Researcher: The target is a profilin, an actin-binding protein, from Eurotiales fungi: MAWDGYINQNILKEGYIDKAILIDQTGQSVWGKSAGIDLTPAEMNKIAFAFNNATTAQQEGITVGGTKYFFNKIDELDNIPVLHCAKGKEGIIAAKCSQSILVSHYPETTPPGRAIDFIQNQATHLIKNNL
The starting minibinder has 70 residues: DESPPEVFERIMERAYRRVRSPEHRADIRPMMRPFRRSVEATDDPDKKAQIVAFHLQALLFAIEEMRREQ
How does it sit?

Modeller: Its second and third helices cover a patch that includes both ends of the target chain. Binder F54 lies among target W3, Y6, L126, N129 and L131, while binder M31, A58, L59 and A62 gather around target A2 and W3. Binder P34, R37 and S38 meet target Q99. All structures and binding changes here are computed, and none is confirmed by measurement.

Researcher: Binder R37 rests against target Q99, and L59 against A2 and W3. How's predicted binding affected by R37→L + L59→V?

Modeller: Very negatively. No reliable pose emerges. Valine may be too short to reach W3, and leucine may suit polar Q99 poorly, but the effects can't be separated.

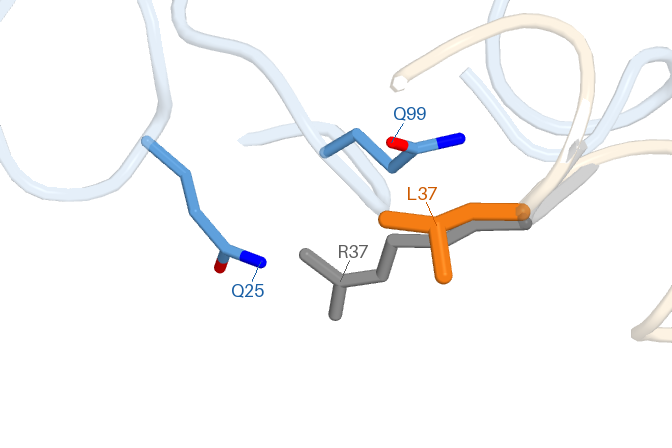
R37→L near target Q25 and Q99, with the old side chain gray, the new one orange and target residues blue. These views use one predicted model apiece and draw its polar contacts as dashes; the text counts only contacts that most of the models share.

Researcher: Binder I51 touches target N129, and F54, A58 and L59 all touch W3. Does I51→S + F54→M + A58→F + L59→I improve predicted binding?

Modeller: No, it gets far worse, with no dependable placement. Reshaping so much of the hydrophobic center probably spoils the fit.

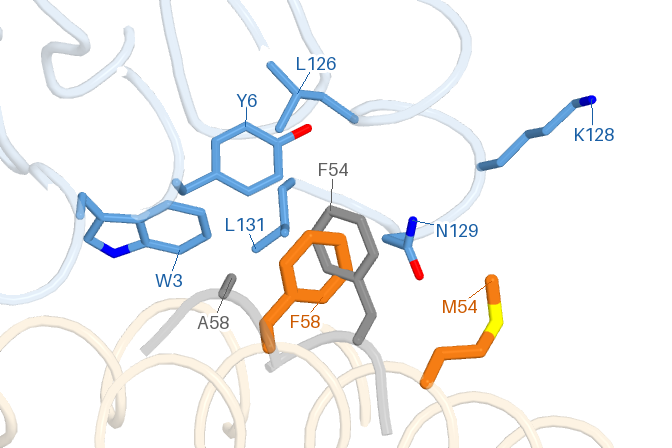
A58→F and F54→M among target W3, Y6, L126, K128, N129 and L131.

Researcher: Is the predicted effect of R37→F + I51→V, at the contacts with target Q99 and N129, positive, negative or null?

Modeller: Strongly negative, again without a trustworthy pose. Losing arginine's charge or shortening the isoleucine could each matter.

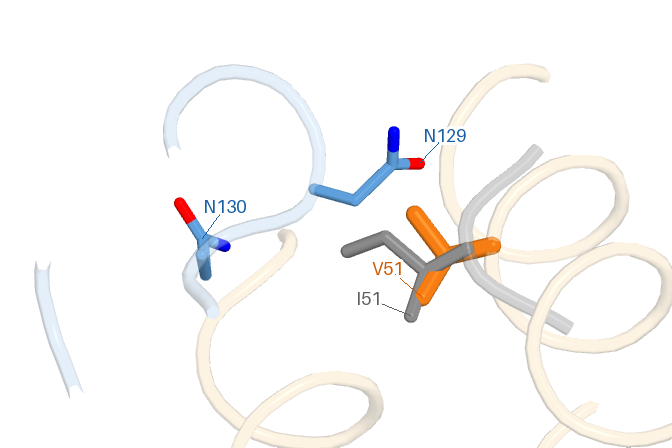
I51→V near target N129 and N130, with the variant laid onto the earlier design's pose.

Researcher: Binder A62 sits against target A2. What does A62→S do to predicted binding?

Modeller: It improves it greatly, and this becomes the parent sequence. Serine keeps that contact and hydrogen-bonds to the backbone of target A2 and G5, while binder M66 now meets target M1. A small hydroxyl probably suits the exposed backbone at the start of the target's first helix, anchoring it without crowding.

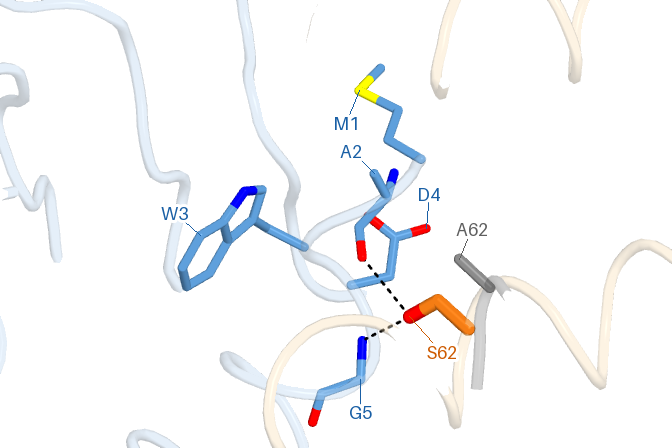
A62→S beside target M1, A2, W3, D4 and G5.

Researcher: Does R37→W, against target Q99, make the binder bind better?

Modeller: No, it's predicted to bind much worse. Tryptophan still touches Q99, but binder L59 and M66 lose the target's first residues, while F61 and E65 reach G5. The binder seems to shift. Every hydrophobic replacement here so far has fared poorly, suggesting this edge prefers a flexible, polar side chain.

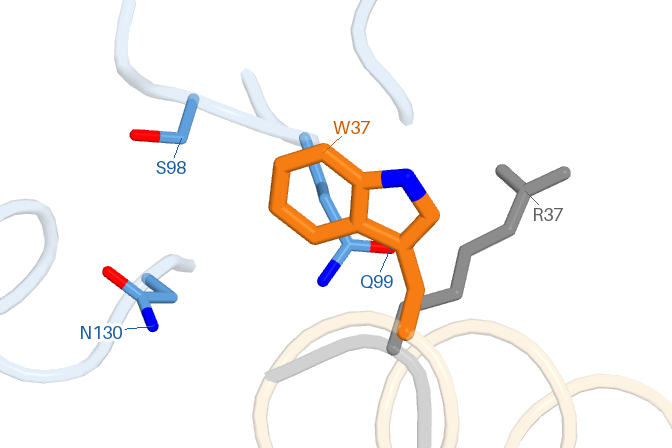
R37→W beside target S98, Q99 and N130.

Researcher: Binder A41 touches target N130. Is A41→G positive, negative or null for affinity?

Modeller: Strongly negative in the prediction. Glycine hardly reaches N130, and binder M31, A58 and L59 each lose a contact. Removing the methyl probably costs both packing and helix stability.

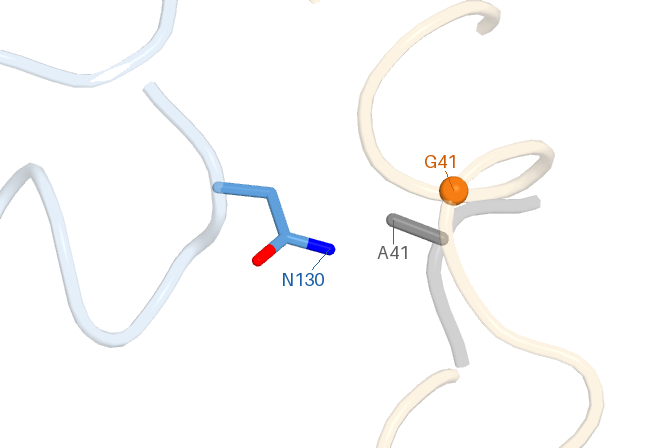
A41→G beside target N130.

Researcher: Binder Q50 only grazes target K128 and N129. How's binding affected by Q50→L?

Modeller: Very negatively, by prediction. Leucine just brushes N129, while binder A58 loses target Y6 and L59 loses A2 and W3. Such marginal contacts at position 50 don't explain so large a drop.

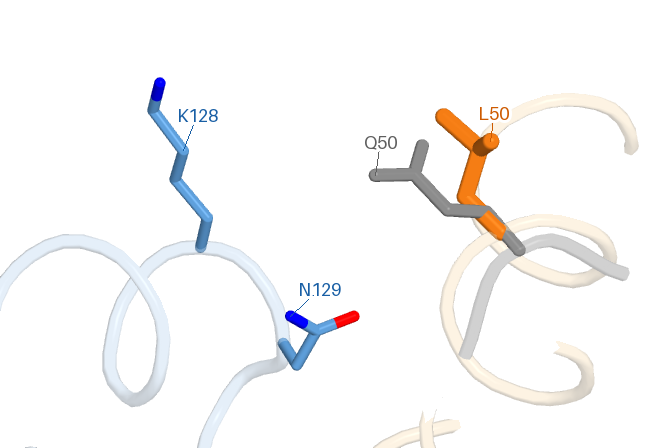
Q50→L near target K128 and N129.

Researcher: In the parent sequence, neither binder P30 nor K47 holds a steady contact. Does P30→Q + K47→R help?

Modeller: Yes, predicted binding goes up, and both substitutions enter the parent sequence. Q30 hydrogen-bonds to the backbone of target V30, and R47 to that of K128. Long polar side chains plausibly reach backbone groups at opposite edges of the site, though neither can take sole credit.

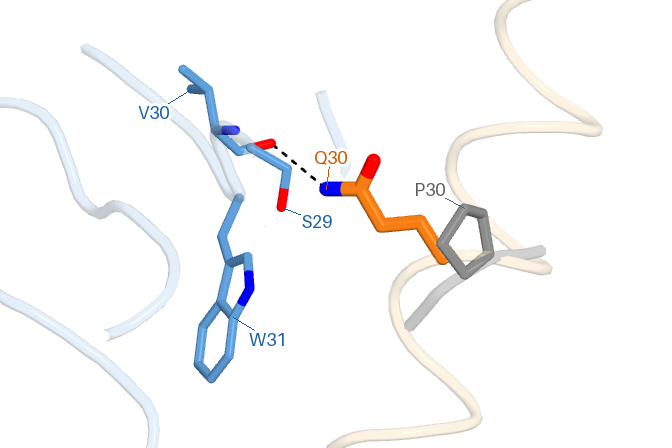
P30→Q beside target S29, V30 and W31.

Researcher: Binder P34 lies on target W31, and its backbone hydrogen-bonds to Q99. Is P34→I positive, negative or null?

Modeller: The computed effect is strongly negative. Isoleucine keeps both contacts and adds target W3, but binder A58 loses Y6 and L59 loses A2 and W3. The branched side chain may nudge the third helix out of place.

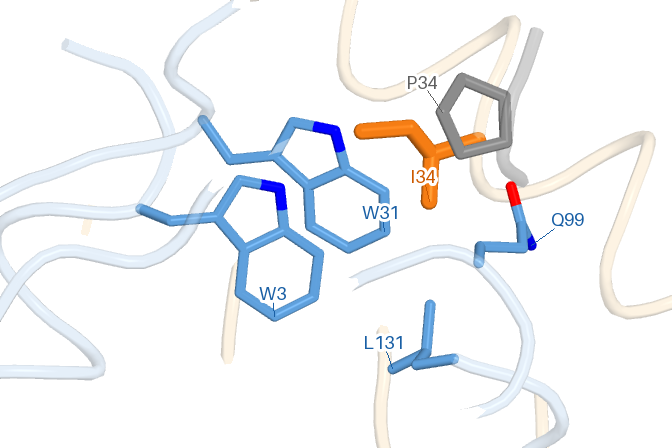
P34→I among target W3, W31, Q99 and L131.

Researcher: Binder V19, in a loop, has no stable target contact, and Q50 skims N129. How's binding affected by V19→A + Q50→S?

Modeller: Negatively, in the model. Neither gains a contact, and the same A58 and L59 contacts disappear. The cause is unclear, though it may lie in the binder's own packing.

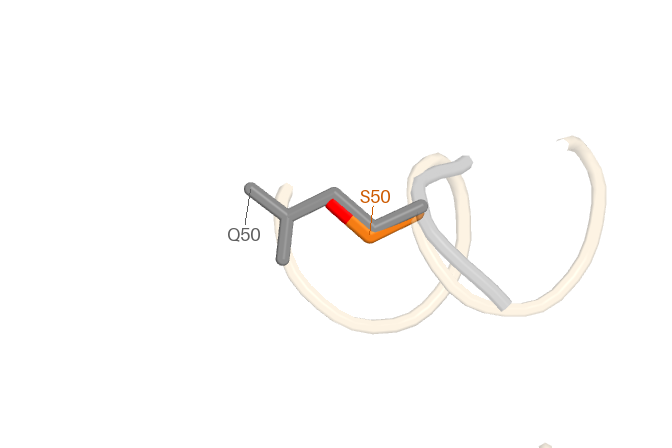
Q50→S, with no target residue close enough to be drawn.

Researcher: Binder R47 bonds to the backbone of target K128, and A58 faces W3 and Y6. Does R47→Q + A58→K improve binding?

Modeller: No, the prediction is far worse, with no convincing pose. Lysine probably pushes bulk and charge into a tight aromatic spot, and glutamine may fall short of K128.

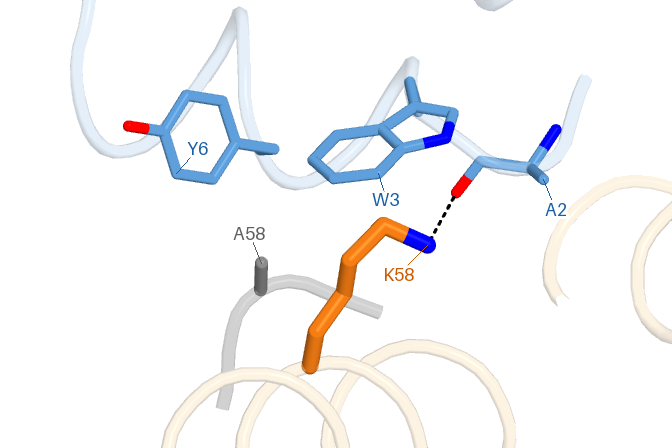
A58→K near target A2, W3 and Y6.

Researcher: Binder Q50 grazes target N129, and L59 covers A2 and W3. Is Q50→Y + L59→R positive, negative or null?

Modeller: Predicted to be strongly negative, and the placement is uncertain. Arginine seems a poor substitute on that nonpolar surface, but tyrosine may contribute too.

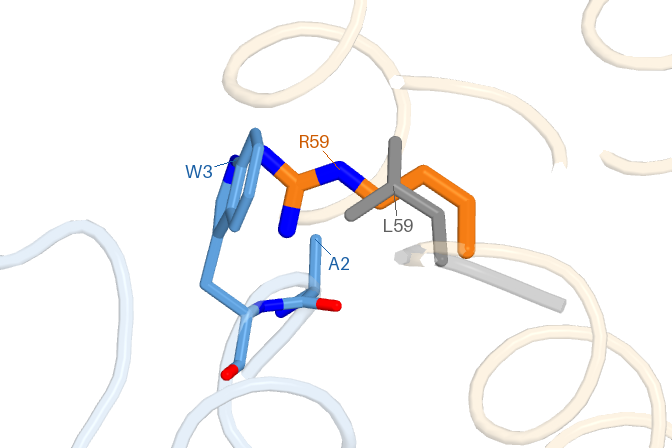
L59→R near target A2 and W3, with the variant laid onto the earlier design's pose.

Researcher: Binder F61 brushes target Q9, and S62 bonds to the backbone of A2 and G5. How's binding affected by F61→H + S62→H?

Modeller: It's expected to fall sharply. H61 touches target G5, Y6 and Q9 and hydrogen-bonds to Q9 and N10, but H62 keeps only the packing against A2. The new contacts apparently can't replace serine's backbone bonds.

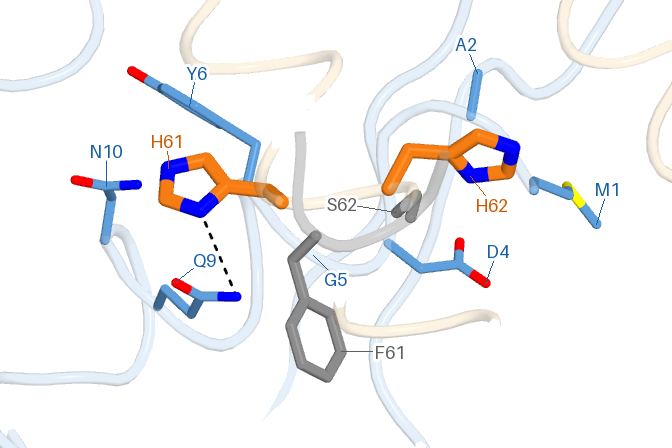
S62→H and F61→H near target M1, A2, D4, G5, Y6, Q9 and N10.

Researcher: Binder D27 touches target M1, P34 touches W31 and Q99, A41 touches N130, and H55 touches L131. Does D27→F + P34→T + A41→Q + H55→F help?

Modeller: No, modelled binding is much worse. Those contacts persist, with F27 adding target A2 and F55 adding W3. However, binder F54 loses L126, A58 loses Y6, and S38 stops packing against N130. The added bulk may hold the surfaces apart.

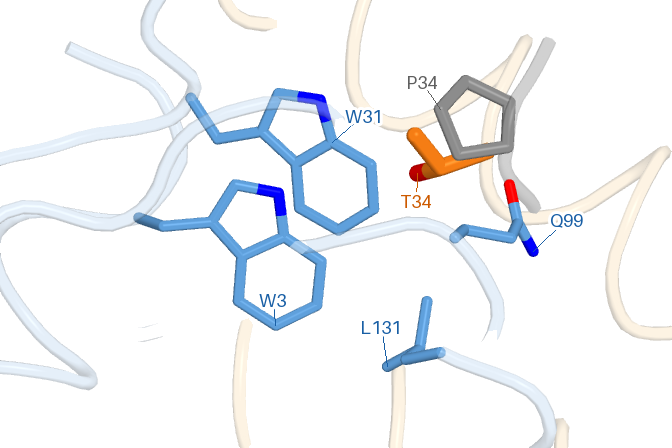
P34→T among target W3, W31, Q99 and L131.

Researcher: Is D27→N + P34→D + I51→Y + S62→D positive, negative or null? The old residues meet target M1, W31 and Q99, N129, and A2 and G5, respectively.

Modeller: Strongly negative by prediction, with no settled pose. Among several possible causes, aspartate can't normally donate hydrogen bonds as serine does, and it suits the nonpolar face of W31 poorly.

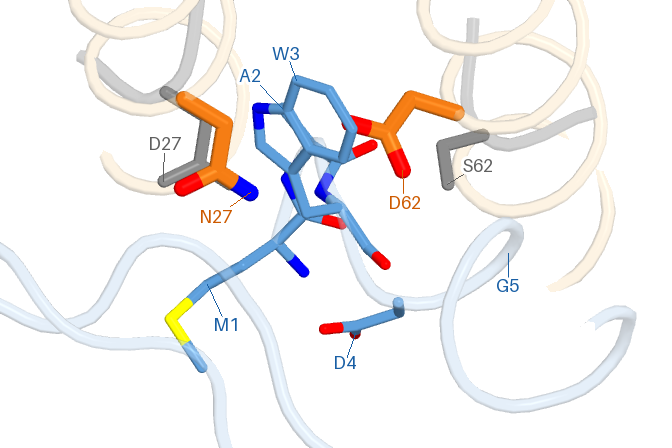
S62→D and D27→N near target M1, A2, W3, D4 and G5, with the variant laid onto the earlier design's pose.

Researcher: Binder D27 touches target M1, Q30 bonds to V30, S38 bonds to Q99, N129 and N130, and F61 skims Q9. How's binding affected by D27→F + Q30→F + S38→K + F61→H?

Modeller: Very negatively in the prediction, and no credible complex forms. Phenylalanine can't make glutamine's hydrogen bond, and lysine may be too long for serine's niche.

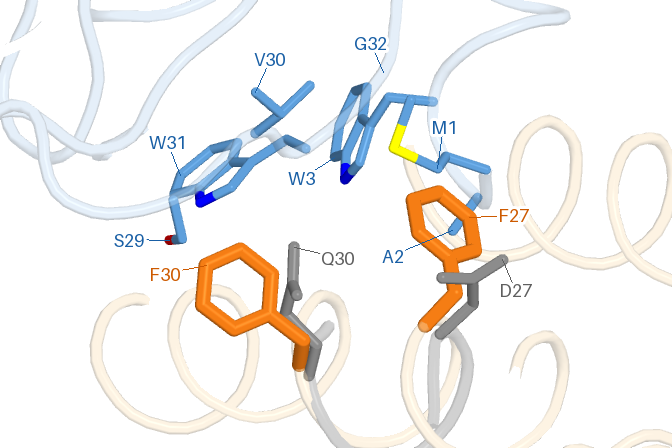
Q30→F and D27→F near target M1, A2, W3, S29, V30, W31 and G32, with the variant laid onto the earlier design's pose.

Researcher: Does A58→L alone, against target W3 and Y6, make it bind better?

Modeller: No, it's predicted to bind far worse. Leucine touches both rings, but binder F54 loses target L126 and L59 loses A2 and W3. Together with the phenylalanine and lysine variants, this suggests there is room only for a small side chain.

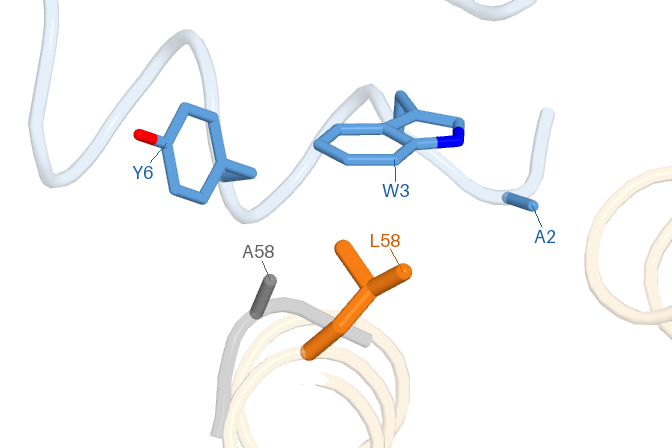
A58→L against target A2, W3 and Y6.

Researcher: Binder S38 bonds to target Q99, N129 and N130, Q50 and F61 graze N129 and Q9, and E65 has no steady partner. Is S38→A + Q50→S + F61→K + E65→D positive, negative or null?

Modeller: Positive in the model, and all four join the parent sequence. A38 gives up serine's side-chain hydrogen bonds but keeps its backbone bond and packing with N130. The other three remain marginal, so contacts don't explain the gain. Alanine may favor the helix, and lysine may suit an exposed edge. Q50→S also appeared in a poorer variant, so its own effect is unknown.

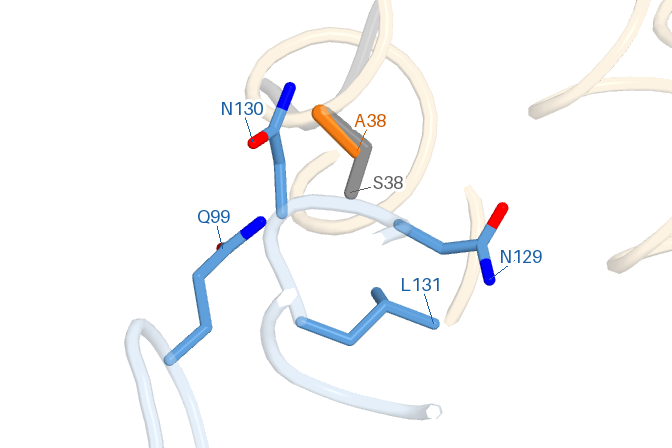
S38→A beside target Q99, N129, N130 and L131.

Researcher: Binder Q30 bonds to target V30, P34 meets W31 and Q99, R37 meets Q99, and S62 now bonds to the backbone of M1, A2 and G5. How's binding affected by Q30→R + P34→I + R37→T + S62→A?

Modeller: It's predicted to drop steeply. I34 and T37 keep their partners, but R30 trades its hydrogen bond for packing on W31, and A62 loses all its side-chain bonds. Binder F54, A58 and L59 also shed contacts. Earlier single substitutions point to positions 34 and 62 as likely contributors.

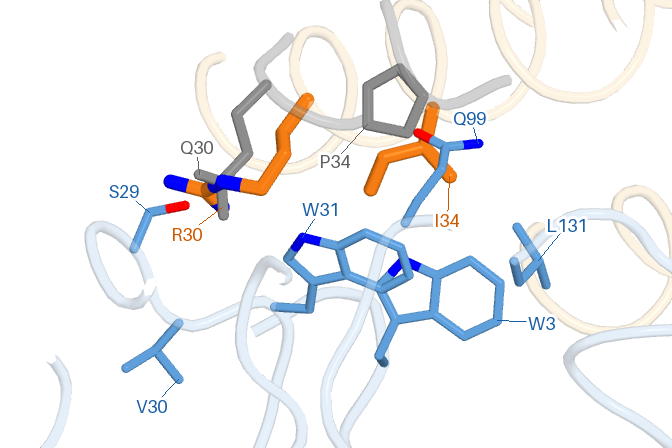
P34→I and Q30→R near target W3, S29, V30, W31, Q99 and L131.

Researcher: Which design comes out best?

Modeller: The one carrying P30→Q + S38→A + K47→R + Q50→S + F61→K + A62→S + E65→D. It has a confidently modelled interface and is predicted to bind far better than the start: DESPPEVFERIMERAYRRVRSPEHRADIRQMMRPFRRAVEATDDPDRKASIVAFHLQALLKSIEDMRREQ

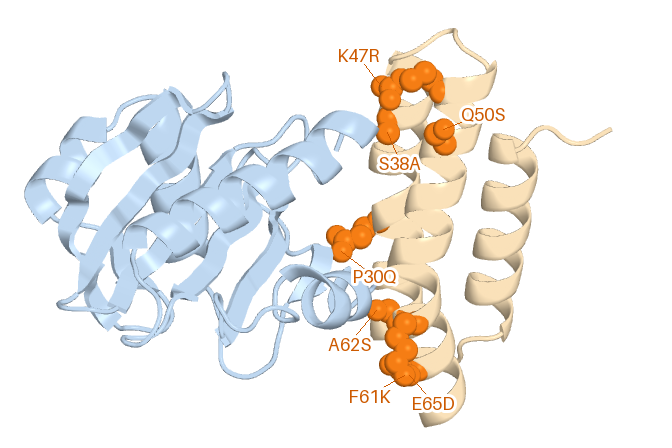
The final complex, with the target pale blue, the binder pale orange and side chains that differ from the start as orange spheres.

Researcher: What does this target want from a binder?

Modeller: The predictions favor a close-fitting hydrophobic center: binder F54 among target W3, Y6, L126 and L131, a small A58 against the aromatic rings, L59 on A2 and W3, and M31 and compact P34 on W31. Around it, they favor hydrogen bonds to the target's backbone, most clearly from a small hydroxyl at binder 62, and probably from Q30 and R47. Alanines at binder 38 and 41 suit target N130, and arginine at 37 suits Q99.

They argue against bulk at 34, 58 and 62, charge in the center, glycine at 41 and hydrophobic replacements at 37 or 50. Extra contacts alone are a poor guide, since many variants gain some while loosening the hold of binder A58 and L59 on the target's first helix and the residues just before it.